Side-chain swaps in a minibinder against a calcineurin-like phosphoesterase

The target was a calcineurin-like phosphoesterase domain-containing protein from Eubacteriales, or possibly one domain of it: MIYCMSDLHGELDFFQEMLEQIHFSDTDHLYILGDVIDRGTGGVDILEQIMDAPNITMLLGNHEQMCLSTLGPCNEVGARDLWRYNGGATTYRELLYHRTPQQRNRILRFLSGLPDHLELTVNGQKFHLVHGCPGEDPDTRIWGRVEPDSTSPYPDTVCIVGHTPTVFLTNKTDEDYSIWHGDGIIDIDCGCGHLNVMNRHLACLRLDDMAEFYVGGTIPS

The starting binder had 64 residues: QIYEAELIGFDIKQLIAFVRFQGKAYQGTADSLEIEDTEESVYLKVRAKANGKDVRAEANIEDL

Here is the predicted structure of the unmutated complex.
């Protein structure tokens, strides 16, 4: 079976619960559409779990790009502040204070090799996987956001995206954090990275039959 | 009149505020952003529109 998730944002327990719920095995394949790190504290733990898994493929999200711009070989001016102001402090602490330089460099090399989009066919349906928004420009693919009237720019192809929590596409109350189905576009970011939102979910979409899976919800007080 | 809202997320590169206002979630370009940056914390103060009204919202970045 072929699955998609996105925007885990360090929620290691949600990730593990989802893998159990879908009975994920070595005969399945998982695509993660980026934003594994930042905000939650488990992002580096998730990276370490997935980077050696041959049946898990990760795409580059804007949070991984900010990490690379800060800690990578090109020391970009202002990159650290941009990353800090977007919730990068948790990942920074995990990489700098809880990993060896060798472990950190291995993780950075993994991130530097991530694709920013992928195409595949499942049961005759074409899919385009991207973190933010389909487009010809990498900045659009990584930082762009779909809107309620967005359509797939590719013939006979369904785009699967994350990055923008679905509640902001539906104009509903913040109790409706479910997968969004637009016109040839599916957004699977159900607010997992918004840690103070009570009804947030980690969502998973099975591409074989379009089945939807959810973990999380109300945070106990 | 400026109403109070809860800041639930912020995109600093695109200057997009994600707020809860009167039980609903809104997003929009921030009208203003103040950042109080210390060595130990970052605090955001935001002005934006939610449901056509002027709102203000604030949070420590570690709580978002």
């Amino acid at each position: 079976m072929i699955y998609c998730m996105s925007d885990l944002h360090g929620e290691l327990d949600f990730f593990q619960e989802m893998l159990e719920q879908i009975h994920f095995s070595d005969t399945d394949h998982l695509y993660i559409l980026g934003d594994v790190i930042d905000r939650g504290t488990g992002g580096v733990d998730i990276l370490e779990q997935i980077m050696d898994a041959p049946n898990i493929t990760m795409l580059l999200g804007n949070h991984e790009q900010m990490c690379l711009s800060t800690l990578g070989p090109c020391n970009e001016v202002g990159a650290r502040d941009l990353w800090r102001y977007n919730g990068g402090a948790t990942t920074y602490r995990e990489l700098l204070y809880h990993r060896t330089p060798q472990q950190r460099n291995r993780i950075l090399r993994f991130l530097s090799g991530l694709p920013d989009h992928l195409e595949l066919t499942v049961n005759g349906q074409k899919f385009h996987l991207v973190h933010g928004c389909p487009g010809e420009d990498p900045d659009t693919r990584i930082w762009g956001r779909v809107e309620p009237d967005s359509t797939s720019p590719y013939p006979d192809t369904v785009c699967i995206v994350g990055h923008t929590p679905t509640v902001f596409l539906t104009n509903k109350t913040d109790e409706d954090y479910s997968i969004w189905h637009g016109d040839g576009i599916i957004d699977i970011d159900c607010g997992c990275g918004h840690l103070n939102v009570m009804n947030r979910h980690l969502a998973c979409l099975r591409l074989d039959d379009m089945a939807e899976f959810y973990v999380g919800g109300t945070i106990p007080s | 009149q400026i109403y109070e809202a809860e800041l639930i997320g912020f995109d600093i590169k695109q200057l997009i505020a994600f707020v809860r206002f009167q039980g609903k979630a809104y997003q929009g370009t921030a009208d203003s952003l103040e950042i109080e940056d210390t060595e130990e914390s970052v605090y955001l103060k935001v002005r934006a529109k939610a449901n056509g009204k002027d709102v203000r919202a604030e949070a420590n970045i570690e709580d978002l």

At one end of the site, binder I12, I35, V42 and I61 gathered around target Y85, with binder D37 and E62 forming salt bridges to target R84 and R93. At the other, binder I8, F18, A25 and Q27 lay against target F168. Between them, binder D11, K13 and Q14 met target D139, W143 and R145. All structures and binding outcomes here were computational estimates, and none was measured.

Each mutant was built from and compared with the template, the best design so far, which was initially the starting binder.

The first mutant was F18V/E62L. Binder F18, on the second strand, had rested against target R145 and F168, while the loop residue E62 had paired with target R93. The combination was predicted to be damaging and was dropped. It could not be placed reliably on the target. Valine may have been too short to replace the ring, but either swap could have been responsible.

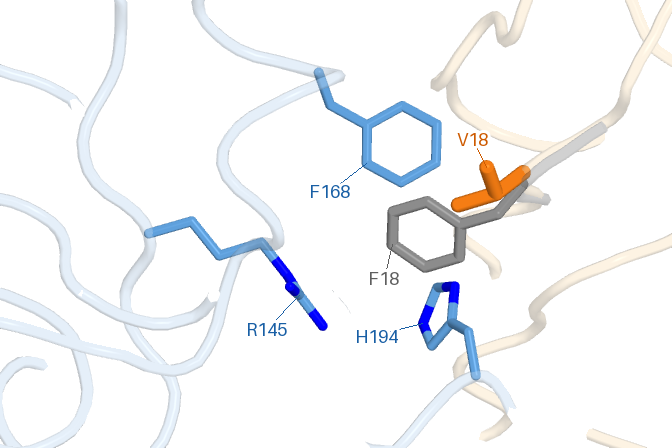
F18V overlaid on the earlier design's pose, with the old side chain in gray, the new one in orange, and target R145, F168 and H194 in blue. Only one of the repeated predictions is pictured each time, with dashes for its possible hydrogen bonds; some don't hold up in repeat predictions, and the text doesn't count them.

I12R/Q14M altered the binder loop in which I12 touched target L82, Y85 and N86, and Q14 hydrogen-bonded to target R145 and the W143 backbone. The pair was predicted to be tolerated, without gain, so the template stayed. R12 still lay against L82 and Y85 and made a backbone hydrogen bond to N86. M14 only grazed W143, but binder D11 settled against W143 and R145, perhaps offsetting the lost glutamine bonds.

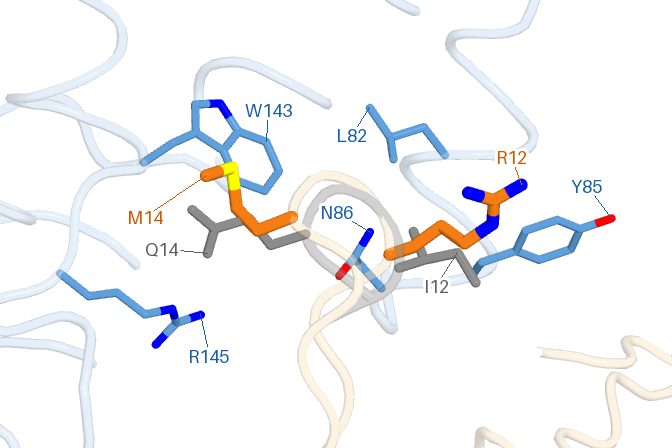
I12R and Q14M with target L82, Y85, N86, W143 and R145.

F18I/L64W replaced the ring beside target R145 and F168 and enlarged the binder's last residue, which had brushed target R39, L195 and N196. Predictions rated this severely damaging, and it was set aside. No dependable pose emerged. Isoleucine may have been a poor substitute for a flat ring, or the terminal tryptophan may have been hard to accommodate.

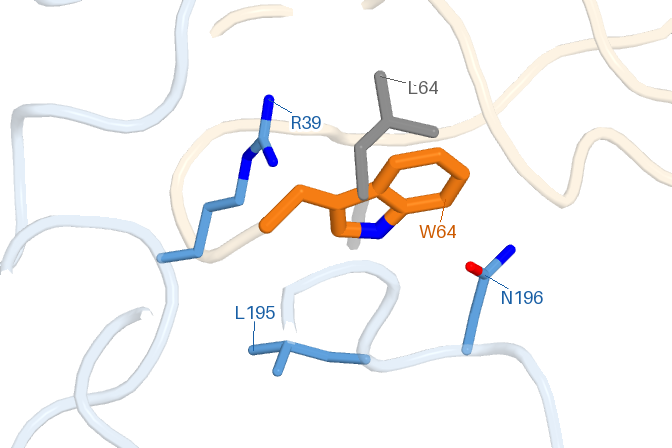
L64W with target R39, L195 and N196.

On the binder's second strand, R20Y removed an arginine that formed a salt bridge with target D174. The predicted effect was neutral, leaving the template unchanged. Y20 leaned on D174, and binder D11 gained contact with target W143. The salt bridge therefore seemed replaceable, as charge pairs exposed to water often are.

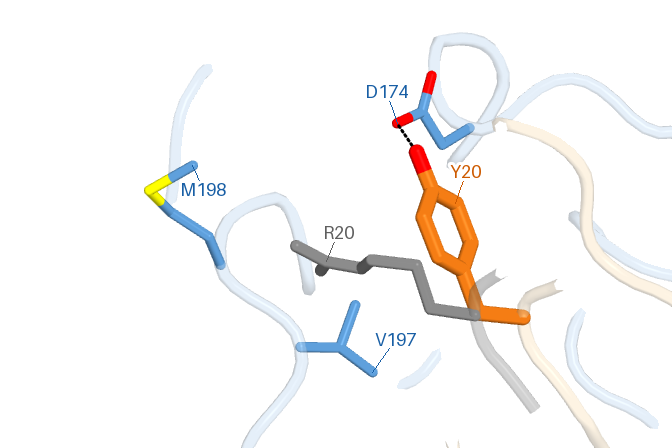
R20Y with target D174, V197 and M198.

In F18L/L64S, leucine took the position facing target R145 and F168, and serine replaced the terminal leucine that skimmed target R39, L195 and N196. This mutant was predicted to be damaging and was not kept. Its binding geometry was uncertain, but the position 18 swaps so far suggested that hydrophobicity alone was not enough there.

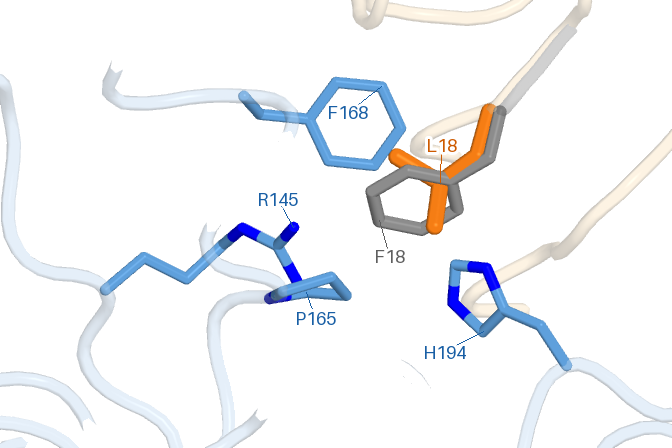
F18L with target R145, P165, F168 and H194.

Q14W/F18V changed two binder neighbours of target R145: the glutamine that also bonded to the W143 backbone and the ring that also touched F168. A heavily damaging effect was predicted, and the template was retained. No trustworthy complex was obtained, although disturbing both partners of R145 at once could plausibly account for the loss.

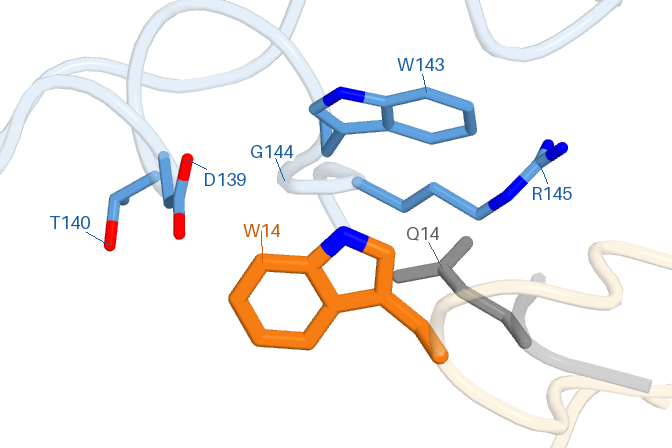
Q14W with target D139, T140, W143, G144 and R145.

D37G/E62Q removed two acidic binder side chains. D37, on the fourth strand, had paired with target R84 and both touched and hydrogen-bonded to Y85, despite the like charge of target D81 nearby. E62 had paired with target R93. The mutant was computed to be damaging and was discarded. Its contacts could not be established, but glycine has no side chain to continue the aspartate's interactions and can also destabilize a strand.

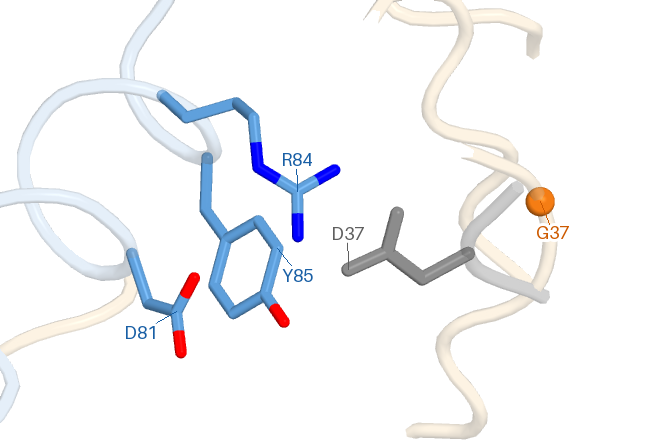
D37G with target D81, R84 and Y85.

Next came E6T/I61W. Binder E6, on the first strand, had only marginal contact with target N196, whereas I61 sat in a loop against target Y85. These swaps were predicted to be strongly damaging, and neither was adopted. The model found no convincing placement. Tryptophan may have overcrowded the binder side chains already surrounding Y85.

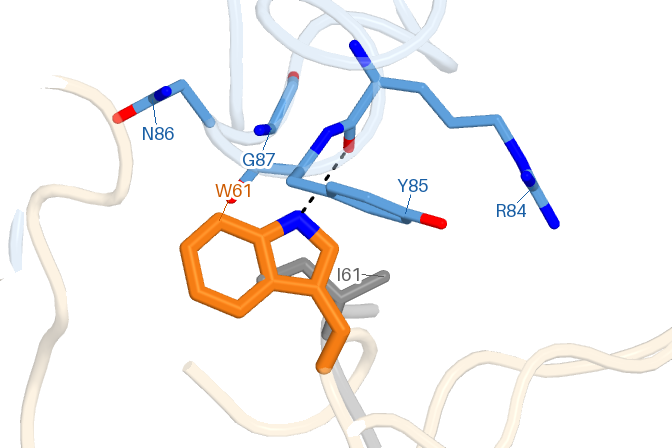
I61W with target R84, Y85, N86 and G87.

I12V/I61V took one carbon from each of two binder loop residues touching target Y85, the first of which also reached L82 and N86. This was predicted to be highly advantageous, and the mutant became the template. Both valines kept those partners. V12 added a backbone hydrogen bond to target N86, and binder T38 gained one to target R84. Smaller hydrophobic groups probably allowed a closer fit, although the contributions of the two swaps could not be separated.

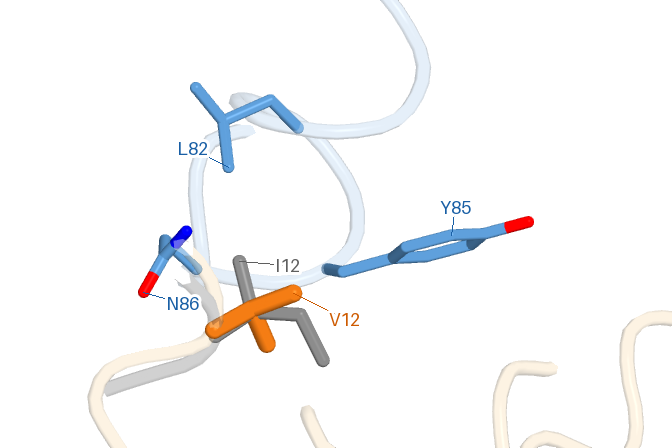
I12V with target L82, Y85 and N86.

K24Y/V61F put aromatic rings at binder K24, which lay against target T173 from the third strand, and at the new valine beside target Y85. The prediction was sharply damaging, so K24 and V61 remained. Although no reliable pose was available, the result echoed the mutant containing I61W and suggested limited room at position 61.

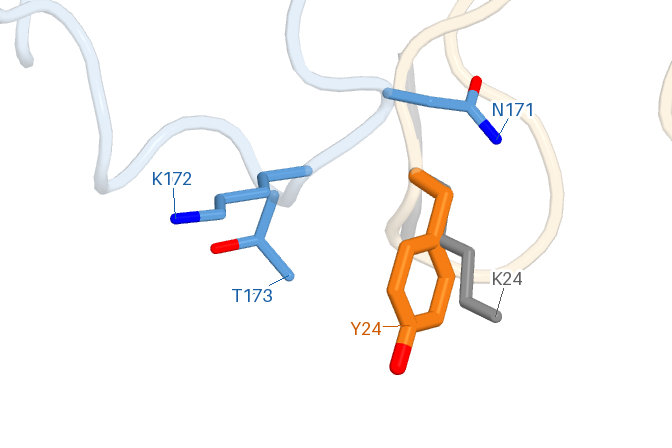
K24Y with target N171, K172 and T173.

F18W/D63N enlarged the binder ring on target R145 and F168 and neutralized a loop aspartate that just reached target N196. It was predicted to be tolerated but no better, and was not carried forward. W18 preserved the ring's contacts and extended to target H194, N63 brushed target L195 and N196, and binder R20 hydrogen-bonded to the N196 backbone. An aromatic face can interact favorably with arginine, which may explain why this mutant fared better than those with aliphatic replacements.

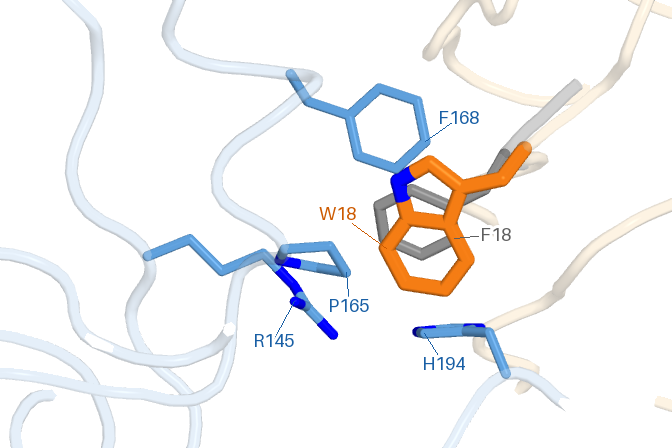
F18W with target R145, P165, F168 and H194.

The single swap F10M changed a residue on the binder's first strand that had only faint contact with target N86. It was predicted to be advantageous and joined the template. M10 touched N86 just as faintly, so the contacts did not explain the gain.

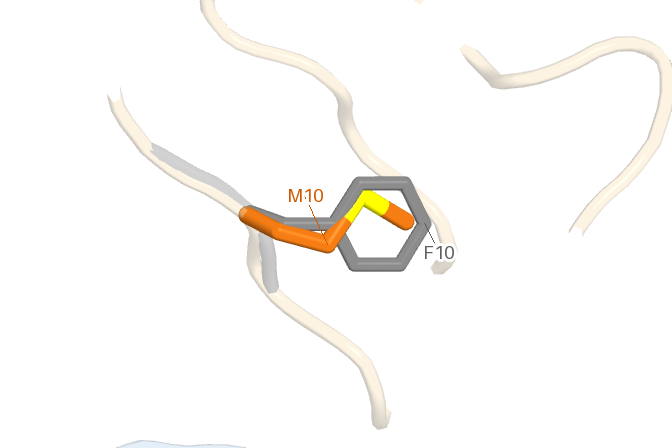
F10M, with no target residue close enough to be drawn.

V19L lengthened a side chain on the binder's second strand that scarcely reached target F168. The swap was predicted to be very damaging, and valine was kept. The mutant had no well-defined pose, and so slight an original contact offered little explanation. Valine favors strands, so leucine may have disturbed the binder's own structure.

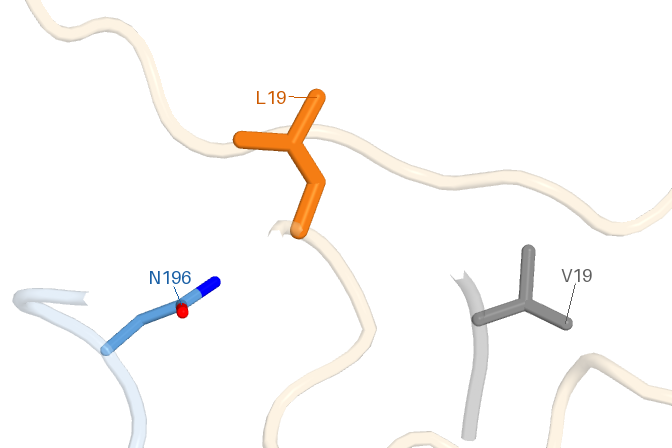
V19L overlaid on the earlier design's pose, with target N196.

Q14S/F18E shortened the binder glutamine that engaged target W143 and R145, and put an acid in place of the ring on target R145 and F168. Together the swaps were predicted to be advantageous, making this the template. E18 formed a salt bridge with R145, hydrogen-bonded to target H194 and still rested on F168, while S14 only grazed W143. Elsewhere in the binder, I8 traded contact with F168 for H194, I16 met R145, R20 met target E175, and D11 lost its salt bridge to R145. Glutamate probably suited this mixed patch by offering both a short hydrocarbon stem and a charged tip, though S14 may also have contributed.

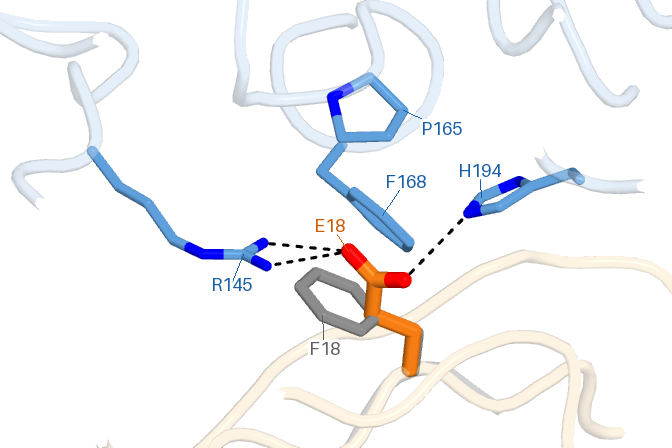
F18E with target R145, P165, F168 and H194.

E18I/K24R exchanged that glutamate, the partner of target R145, F168 and H194, along with a binder lysine that now lightly touched target K172 and T173. The outcome was predicted to be severely damaging, and the template stood. I18 retained only F168, and R24 lay against T173. Binder D11 regained its bridge to R145, but binder I8, R20 and A25 lost their packing against target H194, E175 and V167, respectively. Loss of the glutamate's polar interactions was the likeliest cause.

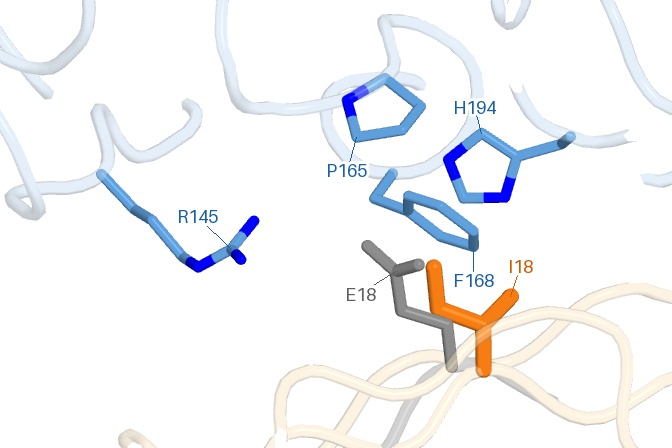
E18I with target R145, P165, F168 and H194.

D37Y changed only the binder aspartate that sat near target D81, paired with R84 and engaged Y85. Predicted to be strongly damaging, it was rejected. Y37 still hydrogen-bonded to Y85, but the salt bridge disappeared, as did the backbone bond from binder T38 to R84. New contacts from binder V42 to R84 and from binder D63 to target N196 did not compensate. Pairing with R84 apparently outweighed any repulsion from D81.

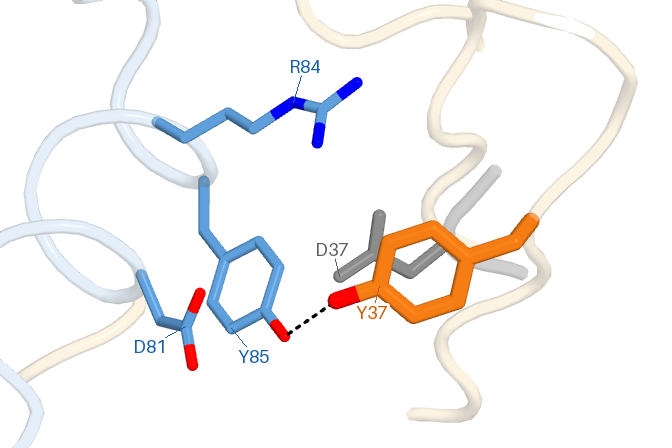
D37Y with target D81, R84 and Y85.

E62K reversed the charge of the binder loop residue paired with target R93. This was predicted to be tolerated, with essentially no change, and the template kept E62. K62 made no lasting contact with the target, so that salt bridge seemed to contribute little. In hindsight, F18V and D37G were the likelier sources of damage in the earlier mutants that also changed E62.

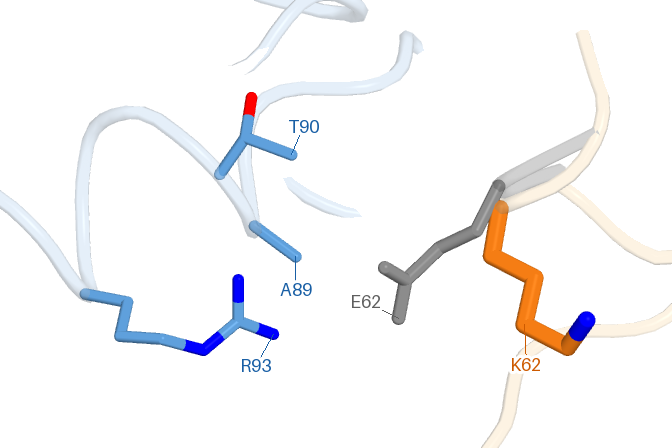
E62K with target A89, T90 and R93.

I8V trimmed a residue on the binder's first strand that rested on target H194 and V197. The swap was computed to be neutral and was not adopted. V8 kept V197 but no longer packed against H194, suggesting that the latter contact was dispensable.

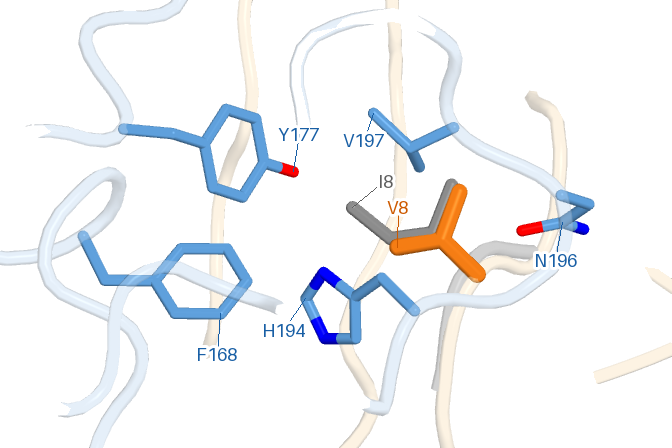
I8V with target F168, Y177, H194, N196 and V197.

The best design overall carried F10M/I12V/Q14S/F18E/I61V, had a confidently modelled interface, and was predicted to bind far better than the start: QIYEAELIGMDVKSLIAEVRFQGKAYQGTADSLEIEDTEESVYLKVRAKANGKDVRAEANVEDL

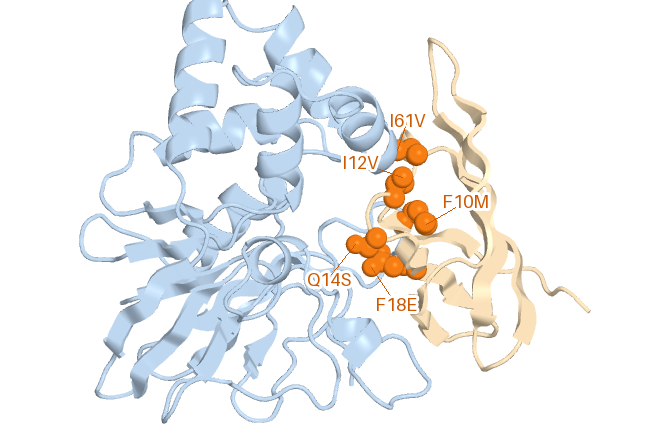
The whole final complex, with the target in pale blue, the binder in pale orange, and side chains that differ from the start as orange spheres.

Around target Y85, the predictions favored compact hydrophobic side chains, with valines at binder positions 12 and 61 alongside I35 and V42. They also favored aspartate at binder position 37, where it paired with target R84. At target R145, F168 and H194, the preferred partner was glutamate at binder position 18, introduced together with S14, while an aromatic ring was a workable alternative. Methionine was preferred to phenylalanine at binder position 10, for reasons the contacts left open. Binder positions 8, 20 and 62 accepted the single swaps tried, so not every modelled contact or salt bridge needed preserving.

The predictions argued against valine, isoleucine or leucine at binder position 18 and against large aromatics at position 61. Both patterns were consistent, although they came entirely from double mutants. D37Y and V19L were each disfavored on their own. Overall, the favored binder fitted closely around target Y85, covered F168, and presented acidic side chains to R84 and R145.